# A nanobody against a cytoplasmic protein from Pseudomonadota

Target, a cytoplasmic protein from Pseudomonadota: MNAYRLVISRHGRLLGQFDSETPWAGDAIRDLLQRLPECDGYRTELFIAREERRLLESGPGGLKVLGREPLFQPLPITALLSGTAPEEPLA

Starting nanobody (VHH): QLQLVESGGGLVQAGGSLRLSCTASGSVYEMGWFRQGPGKEREFVAYIYWDSGTAYYADSVKGRFTISRDNAKNTLYLQMNSLKSEDTAVYYCAAVYWSGGRLQDVWGKGTRVTVSS

Predicted starting complex, target first:
Amino acid sequence: MNAYRLVISRHGRLLGQFDSETPWAGDAIRDLLQRLPECDGYRTELFIAREERRLLESGPGGLKVLGREPLFQPLPITALLSGTAPEEPLA
Amino acid sequence: QLQLVESGGGLVQAGGSLRLSCTASGSVYEMGWFRQGPGKEREFVAYIYWDSGTAYYADSVKGRFTISRDNAKNTLYLQMNSLKSEDTAVYYCAAVYWSGGRLQDVWGKGTRVTVSS
Repeated sequence: MNAYRLVISRHGRLLGQFDSETPWAGDAIRDLLQRLPECDGYRTELFIAREERRLLESGPGGLKVLGREPLFQPLPITALLSGTAPEEPLA
Repeated sequence: QLQLVESGGGLVQAGGSLRLSCTASGSVYEMGWFRQGPGKEREFVAYIYWDSGTAYYADSVKGRFTISRDNAKNTLYLQMNSLKSEDTAVYYCAAVYWSGGRLQDVWGKGTRVTVSS
């Protein structure tokens, strides 16, 4: 399951971030982007985590997962809007 | 209705350089380069937020590729140095732009880069 993060700044100040792992996270981020235009001083940066680091504890039955830390990487907005990678054009 | 025109692909020897260009027919919010190698999923290479000029790179190209823009010409560039055989791919220009009050995306047709050893 992919986790998404949209980091939002305005005029160089961090305002916060929007995180989502829901099935409709992509649609939510598309909607938010349309309400945060750069011409009004907003800067948004999009990230995705396809992998996570797990916090582990040793126990009688082996390792126990205590928690999860998503490993976020930059994701271009183009990749989110497309949903599916475009097919190679026919010759 | 926004159009992207790519150029600069070709055959080059390992260690060589190429410069890709992509010209947009109108204003853009974000532009970037993606690539798809033989038998691989499409991955982003580098992209830039047009207004701020802030750029991001895939780890595999950081330090070797440089993305840049020329606002006056509505043109995006990708300078590819120290090319390796694993850089062989079809490279796609893509953009995000406003149309009809909504953010839209558009993709170029792609330009092939082949790196021979």

The site centred on target residues P74 to P86, where a proline-containing loop ran into a short helix bearing I77, T78, L81 and S82. Beside it lay a strand, Y42 to F47, and a helix end and loop, L33 to E38. Numbering is sequential along each chain and follows no antibody scheme.

Nothing was measured in a laboratory: all structures and effects on binding were computed predictions. Each round mutated the parent sequence, meaning the best design up to that point, and was compared with it.

## The rim of the site

Round 1 introduced D105I, and predicted binding was far weaker. The aspartate had rested against target L81 and hydrogen-bonded to the backbone and side chain of S82. The variant could not be placed reliably on the target, so the cause was uncertain, though a bulky, branched side chain may have fitted poorly against the helix.

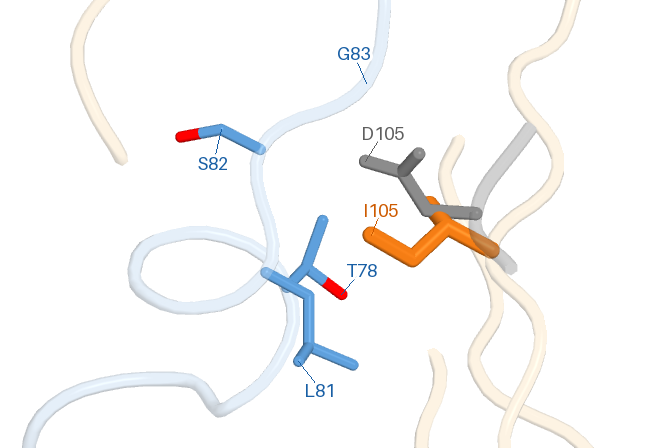
D105I near target T78, L81, S82 and G83, with the old side chain in gray, the new one in orange and target residues in blue. Throughout, dashed lines are the polar contacts of just the one model drawn; the text goes by what most predictions agree on, which may be fewer bonds.

In round 2, D51Y lowered predicted affinity sharply. Binder D51 had sat near the like charge of target E38, yet removing that apparent repulsion left no dependable model of the complex. The contacts did not explain the loss.

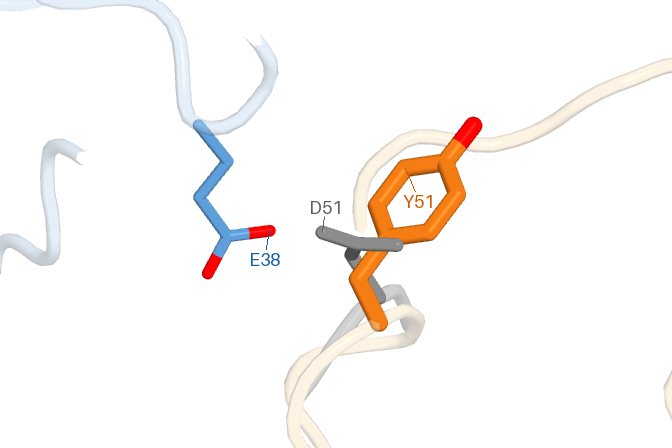
D51Y laid onto the parent's pose, beside target E38.

W98Y, in round 3, gave much weaker predicted binding. The tryptophan, in the binder's third hypervariable loop, had lain against target Q34 and P37. No convincing arrangement emerged with tyrosine, whose smaller ring perhaps covered too little of this surface.

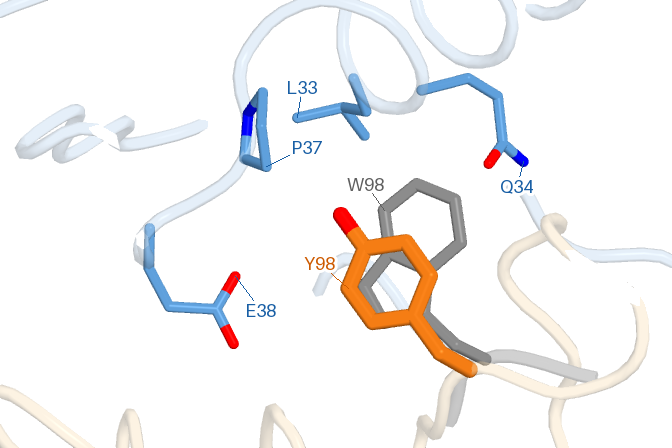
W98Y with target L33, Q34, P37 and E38.

Round 4 combined G101A and D105A, and predicted binding was stronger. Binder A101 grazed target Q34, where glycine had made no steady contact, while A105 gave up the hydrogen bonds to target S82 and only brushed T78, L81 and S82. Elsewhere, binder Y56 gained contact with target F47, and binder R42 lost its bond to the backbone of target P86.

Neither mutation could be credited alone, but the aspartate's hydrogen bonds appeared dispensable, suggesting that isoleucine had failed through its shape. Both alanines entered the parent sequence.

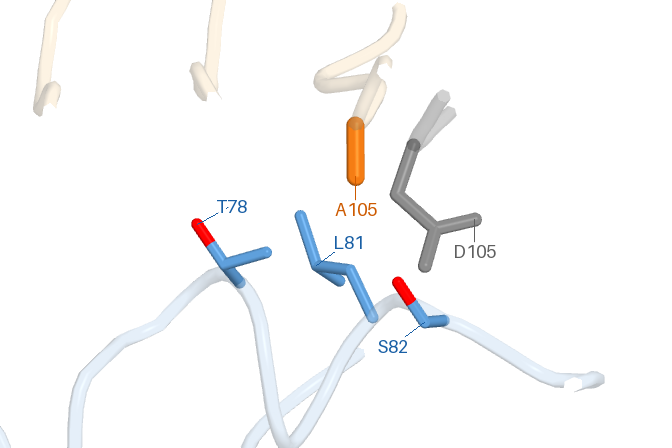
D105A with target T78, L81 and S82.

## The strand and the neighbouring helices

With Y56W in round 5, predicted affinity fell steeply. The tyrosine had hydrogen-bonded to target E45 and nestled among E45, F47 and P74. The variant had no trustworthy pose; the larger indole, which lacks the hydroxyl, may have been unable to reproduce that fit.

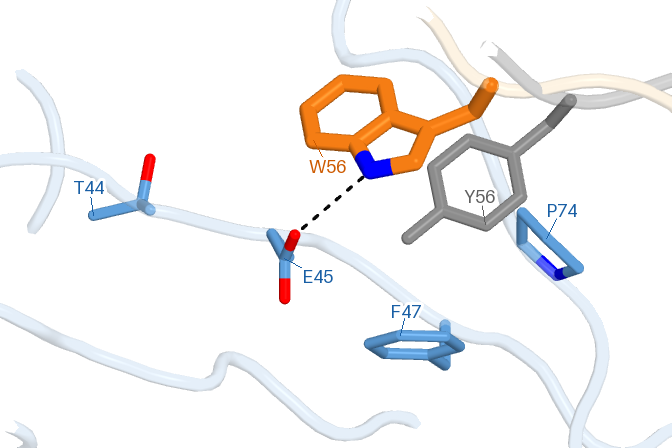
Y56W with target T44, E45, F47 and P74.

Round 6 tested Y49E, which greatly weakened predicted binding. Binder Y49 had touched target E45 and I77 and bonded to the backbone of L46. Glutamate left the complex poorly defined, plausibly because it removed a ring and brought negative charge near target E45.

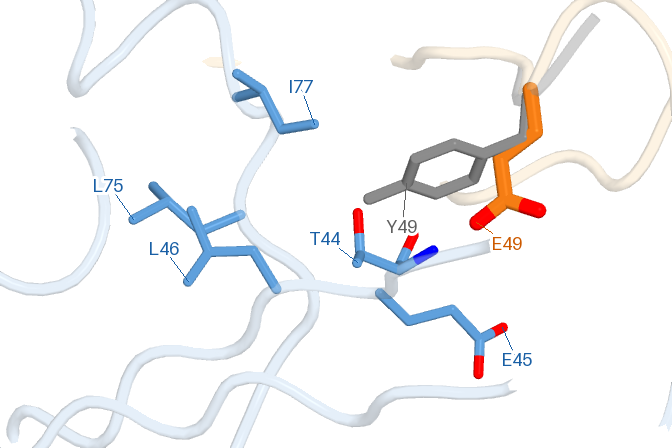
Y49E with target T44, E45, L46, L75 and I77.

The pair V96T and Q104Y lowered predicted affinity in round 7. Threonine kept valine's contacts with target I77 and T78 but lost L81, which binder position 104 only skimmed before and after. Binder W98 also lost target Q34, and binder W107 lost target P86. A hydroxyl may have suited the largely nonpolar helix face poorly, but the two mutations were not separated.

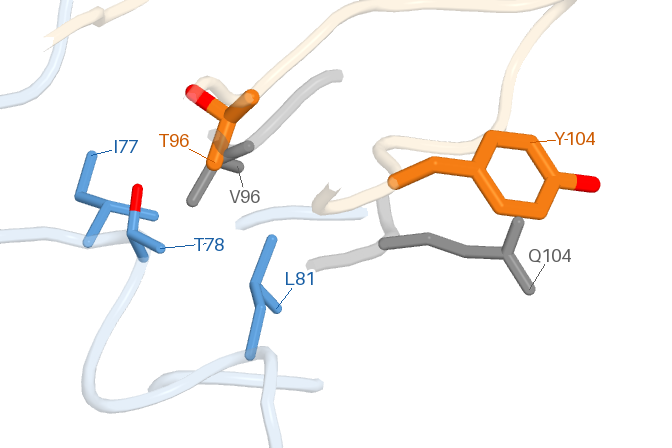
V96T and Q104Y with target I77, T78 and L81.

In round 8, M31I strengthened predicted binding and joined the parent sequence. Neither side chain made steady contact with the target, and the only change at the interface was that binder A94 lost contact with target T78. The contacts left the gain unexplained; an effect on the binder's own loop shape was one possibility.

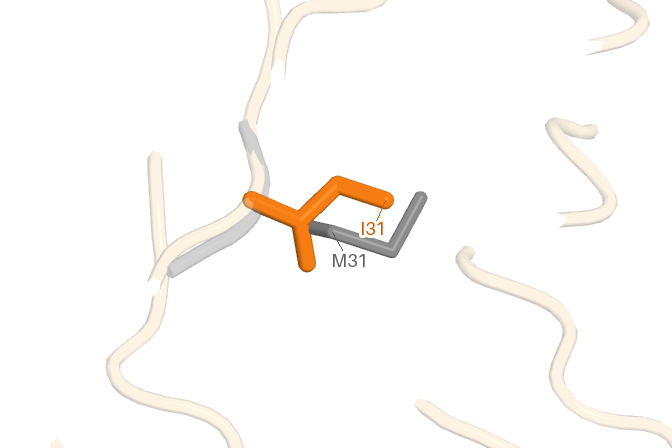
M31I, with no target residue close enough to be drawn.

Y49R followed in round 9, with lower predicted affinity. Arginine bonded to the backbone of target T44 in place of L46 and no longer lay against E45. Binder Y56 lost its packing against target E45 and F47, and binder E30 its bond to the target T78 side chain. A charge complementary to E45 apparently could not replace the ring.

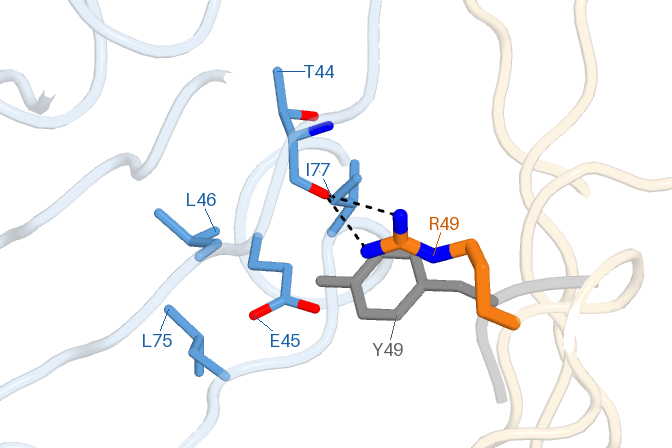
Y49R with target T44, E45, L46, L75 and I77.

Round 10 brought L103G, and predicted binding was much weaker. Leucine had spanned target L33 and L81 while its backbone bonded to Q34; glycine scarcely reached L81. Binder W98 traded target Q34 for L33 and E38, and binder Y29 lost target I77. The leucine probably formed a nonpolar bridge between the two helices, and glycine may also have loosened the loop.

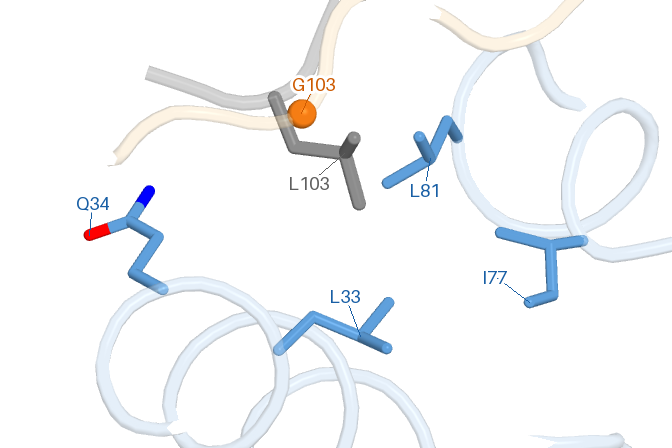
L103G with target L33, Q34, I77 and L81.

Y49G, in round 11, cut predicted affinity severely. The contacts with target E45 and L46 vanished without replacement, and binder E30 lost its hydrogen bonds to target T78. The ring thus seemed to support neighbouring interactions as well as its own.

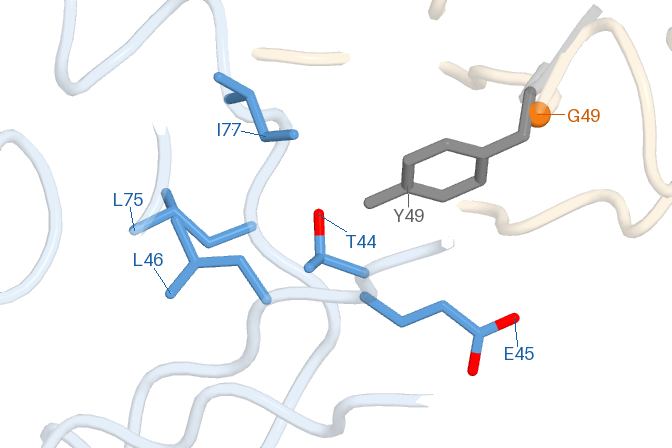
Y49G with target T44, E45, L46, L75 and I77.

When round 12 introduced Y49W, predicted binding was far weaker. Tyrosine's fit against target E45 and L46 gave way to a complex that could not be modelled with confidence. Aromatic character alone seemed insufficient, and the indole was probably too large.

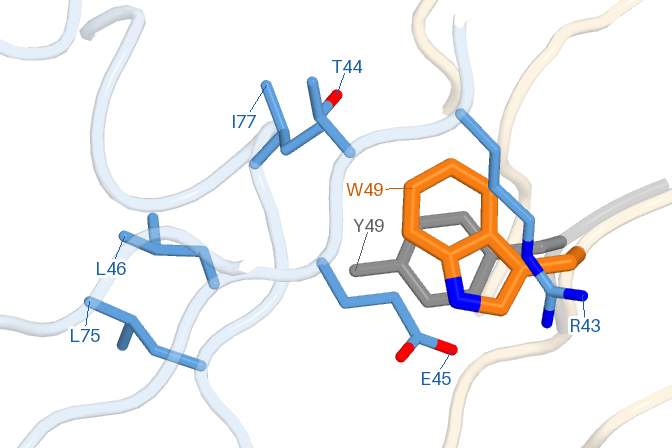
Y49W with target R43 to L46, L75 and I77.

## The start of the short helix and the loop before it

In round 13, E30Y produced a large drop in predicted affinity. Glutamate had lain against target P76 and I77, hydrogen-bonding to the backbone of I77 and T78 and to the T78 hydroxyl. A carboxylate suits the free backbone NH groups at the start of a helix. Tyrosine presumably could not cap them in the same way, and it yielded no reliable pose.

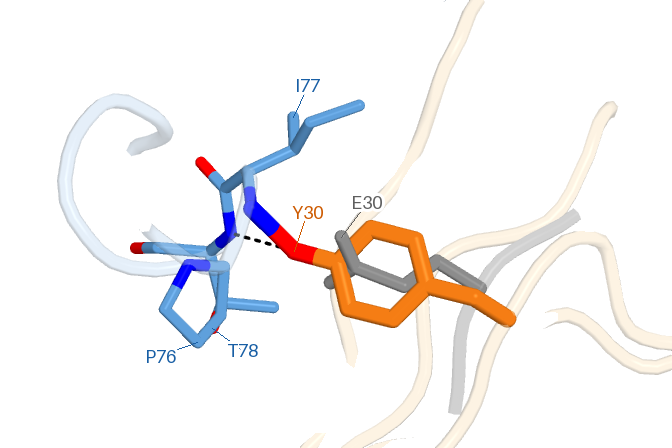
E30Y with target P76, I77 and T78.

V96A raised predicted affinity in round 14 and was carried into the parent sequence. Valine's packing against target I77, T78 and L81 was replaced by a hydrogen bond from the alanine backbone to T78. Binder A105 settled against target L81, binder Y49 gained target I77 while losing its bond to L46, and binder Y29 lost I77. The smaller side chain may have let the helix sit closer, which the valine-sized threonine would not have allowed.

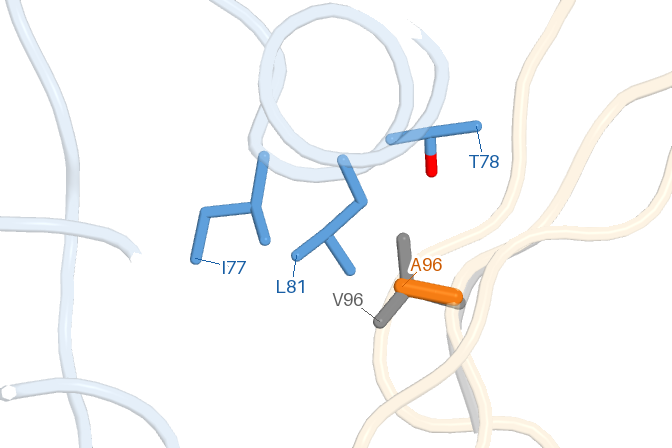
V96A with target I77, T78 and L81.

Round 15 tested Y47F and left predicted binding essentially unchanged, so the parent sequence kept tyrosine. Phenylalanine still covered target P74, L75 and P76 but lacked the bond to the L75 backbone, while binder Y49 regained its bond to target L46. The ring appeared to matter more than the hydroxyl.

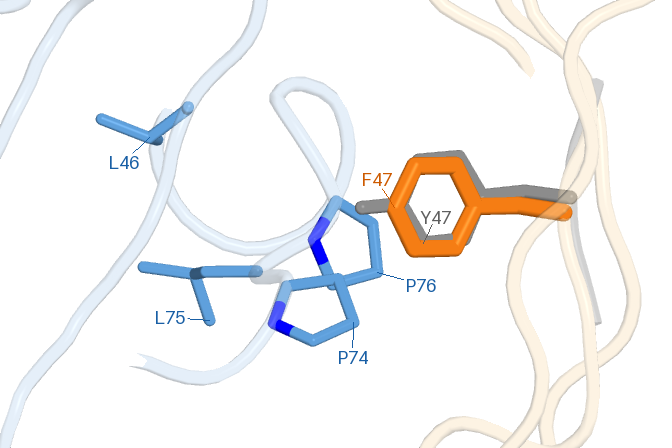
Y47F with target L46, P74, L75 and P76.

Together, Y47D and L103Y made predicted binding far weaker in round 16. Binder Y47 had covered the target's P74 to P76 loop, and binder L103 had linked target L33 and L81. With no credible pose for the variant, the cause could have been charge on the loop, bulk between the helices, or both.

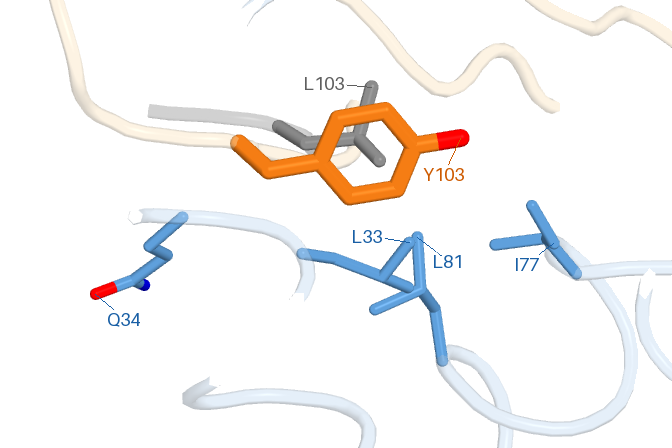
L103Y with target L33, Q34, I77 and L81.

After E30Q in round 17, predicted affinity was lower. Glutamine kept the contacts with target P76 and I77, including the backbone bond, but lost the bonds to T78. Binder Y56 lost its packing on target E45 and F47, binder Y49 shifted from target I77 to R43, and binder Y29 and A94 gained target I77 and T78, respectively. The neutral amide seemed only a partial substitute for a charged helix cap.

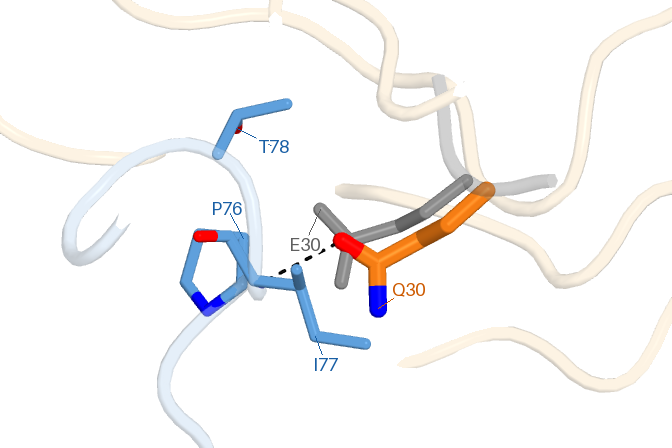
E30Q with target P76, I77 and T78.

## Around target E38 and T44

Y29R, in round 18, weakened predicted binding greatly. Arginine kept tyrosine's contact with target E38 and its bond to the T44 side chain, and added a salt bridge to E38, but lost the bond to the T44 backbone. Binder Y49 and W98 gained hydrogen bonds to target L46 and E38, respectively. These additions made the result hard to read from contacts; ring shape or the cost of desolvating a charge may have outweighed them.

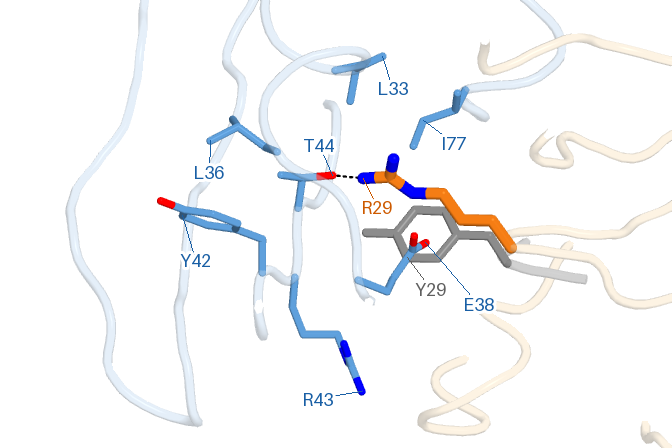
Y29R with target residues including L36, E38, T44 and I77.

In round 19, Y49F left predicted affinity about the same and was not adopted. Phenylalanine retained target E45 and I77 but lost the contact and backbone bond with T44, while binder Y29 gained target R43. Alongside the glutamate, arginine, glycine and tryptophan variants, this suggested a need for a six-membered aromatic ring, with the hydroxyl optional.

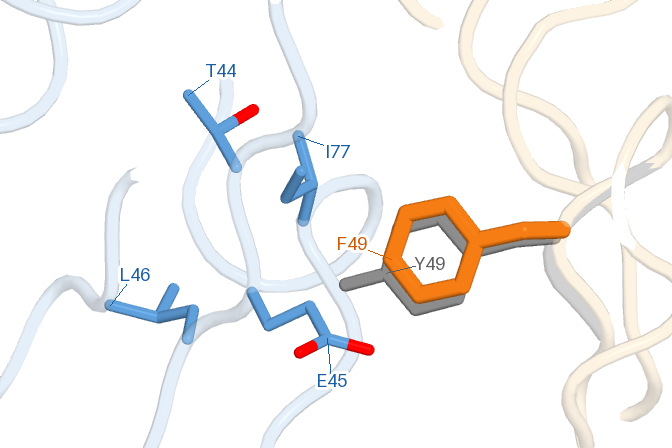
Y49F with target T44, E45, L46 and I77.

## The interface as a whole

The best design in the series carried M31I, V96A, G101A and D105A. Its predicted binding was far stronger than that of the starting nanobody, and its interface was modelled with confidence.

Final sequence: QLQLVESGGGLVQAGGSLRLSCTASGSVYEIGWFRQGPGKEREFVAYIYWDSGTAYYADSVKGRFTISRDNAKNTLYLQMNSLKSEDTAVYYCAAAYWSGARLQAVWGKGTRVTVSS

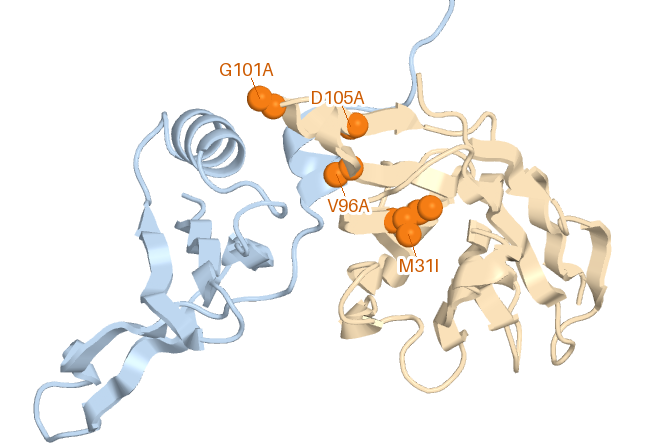
The final complex, with the target in pale blue, the binder in pale orange and the side chains changed by M31I, V96A, G101A and D105A as orange spheres.

The predictions favored glutamate at binder position 30 to cap the target helix at I77 and T78, and leucine at 103 to span target L33 and L81. Aromatic binder residues surrounded these anchors: Y29 at target E38 and T44, Y56 at E45, F47 and P74, and W98 at Q34 and P37. Either tyrosine or phenylalanine served at binder 47, over target P74 to P76, and at binder 49, against target E45 and I77.

Facing the short helix, the predictions preferred small side chains, with alanine at binder 96 and 105, the latter tested only together with A101. Isoleucine was favored at binder 31, away from direct contact. They disfavored branched bulk at 105, tryptophan at 49 or 56, tyrosine at 30, 51 or 98, glycine in place of a packing side chain, and the exchange of an interface ring for a charge, even one that formed a salt bridge.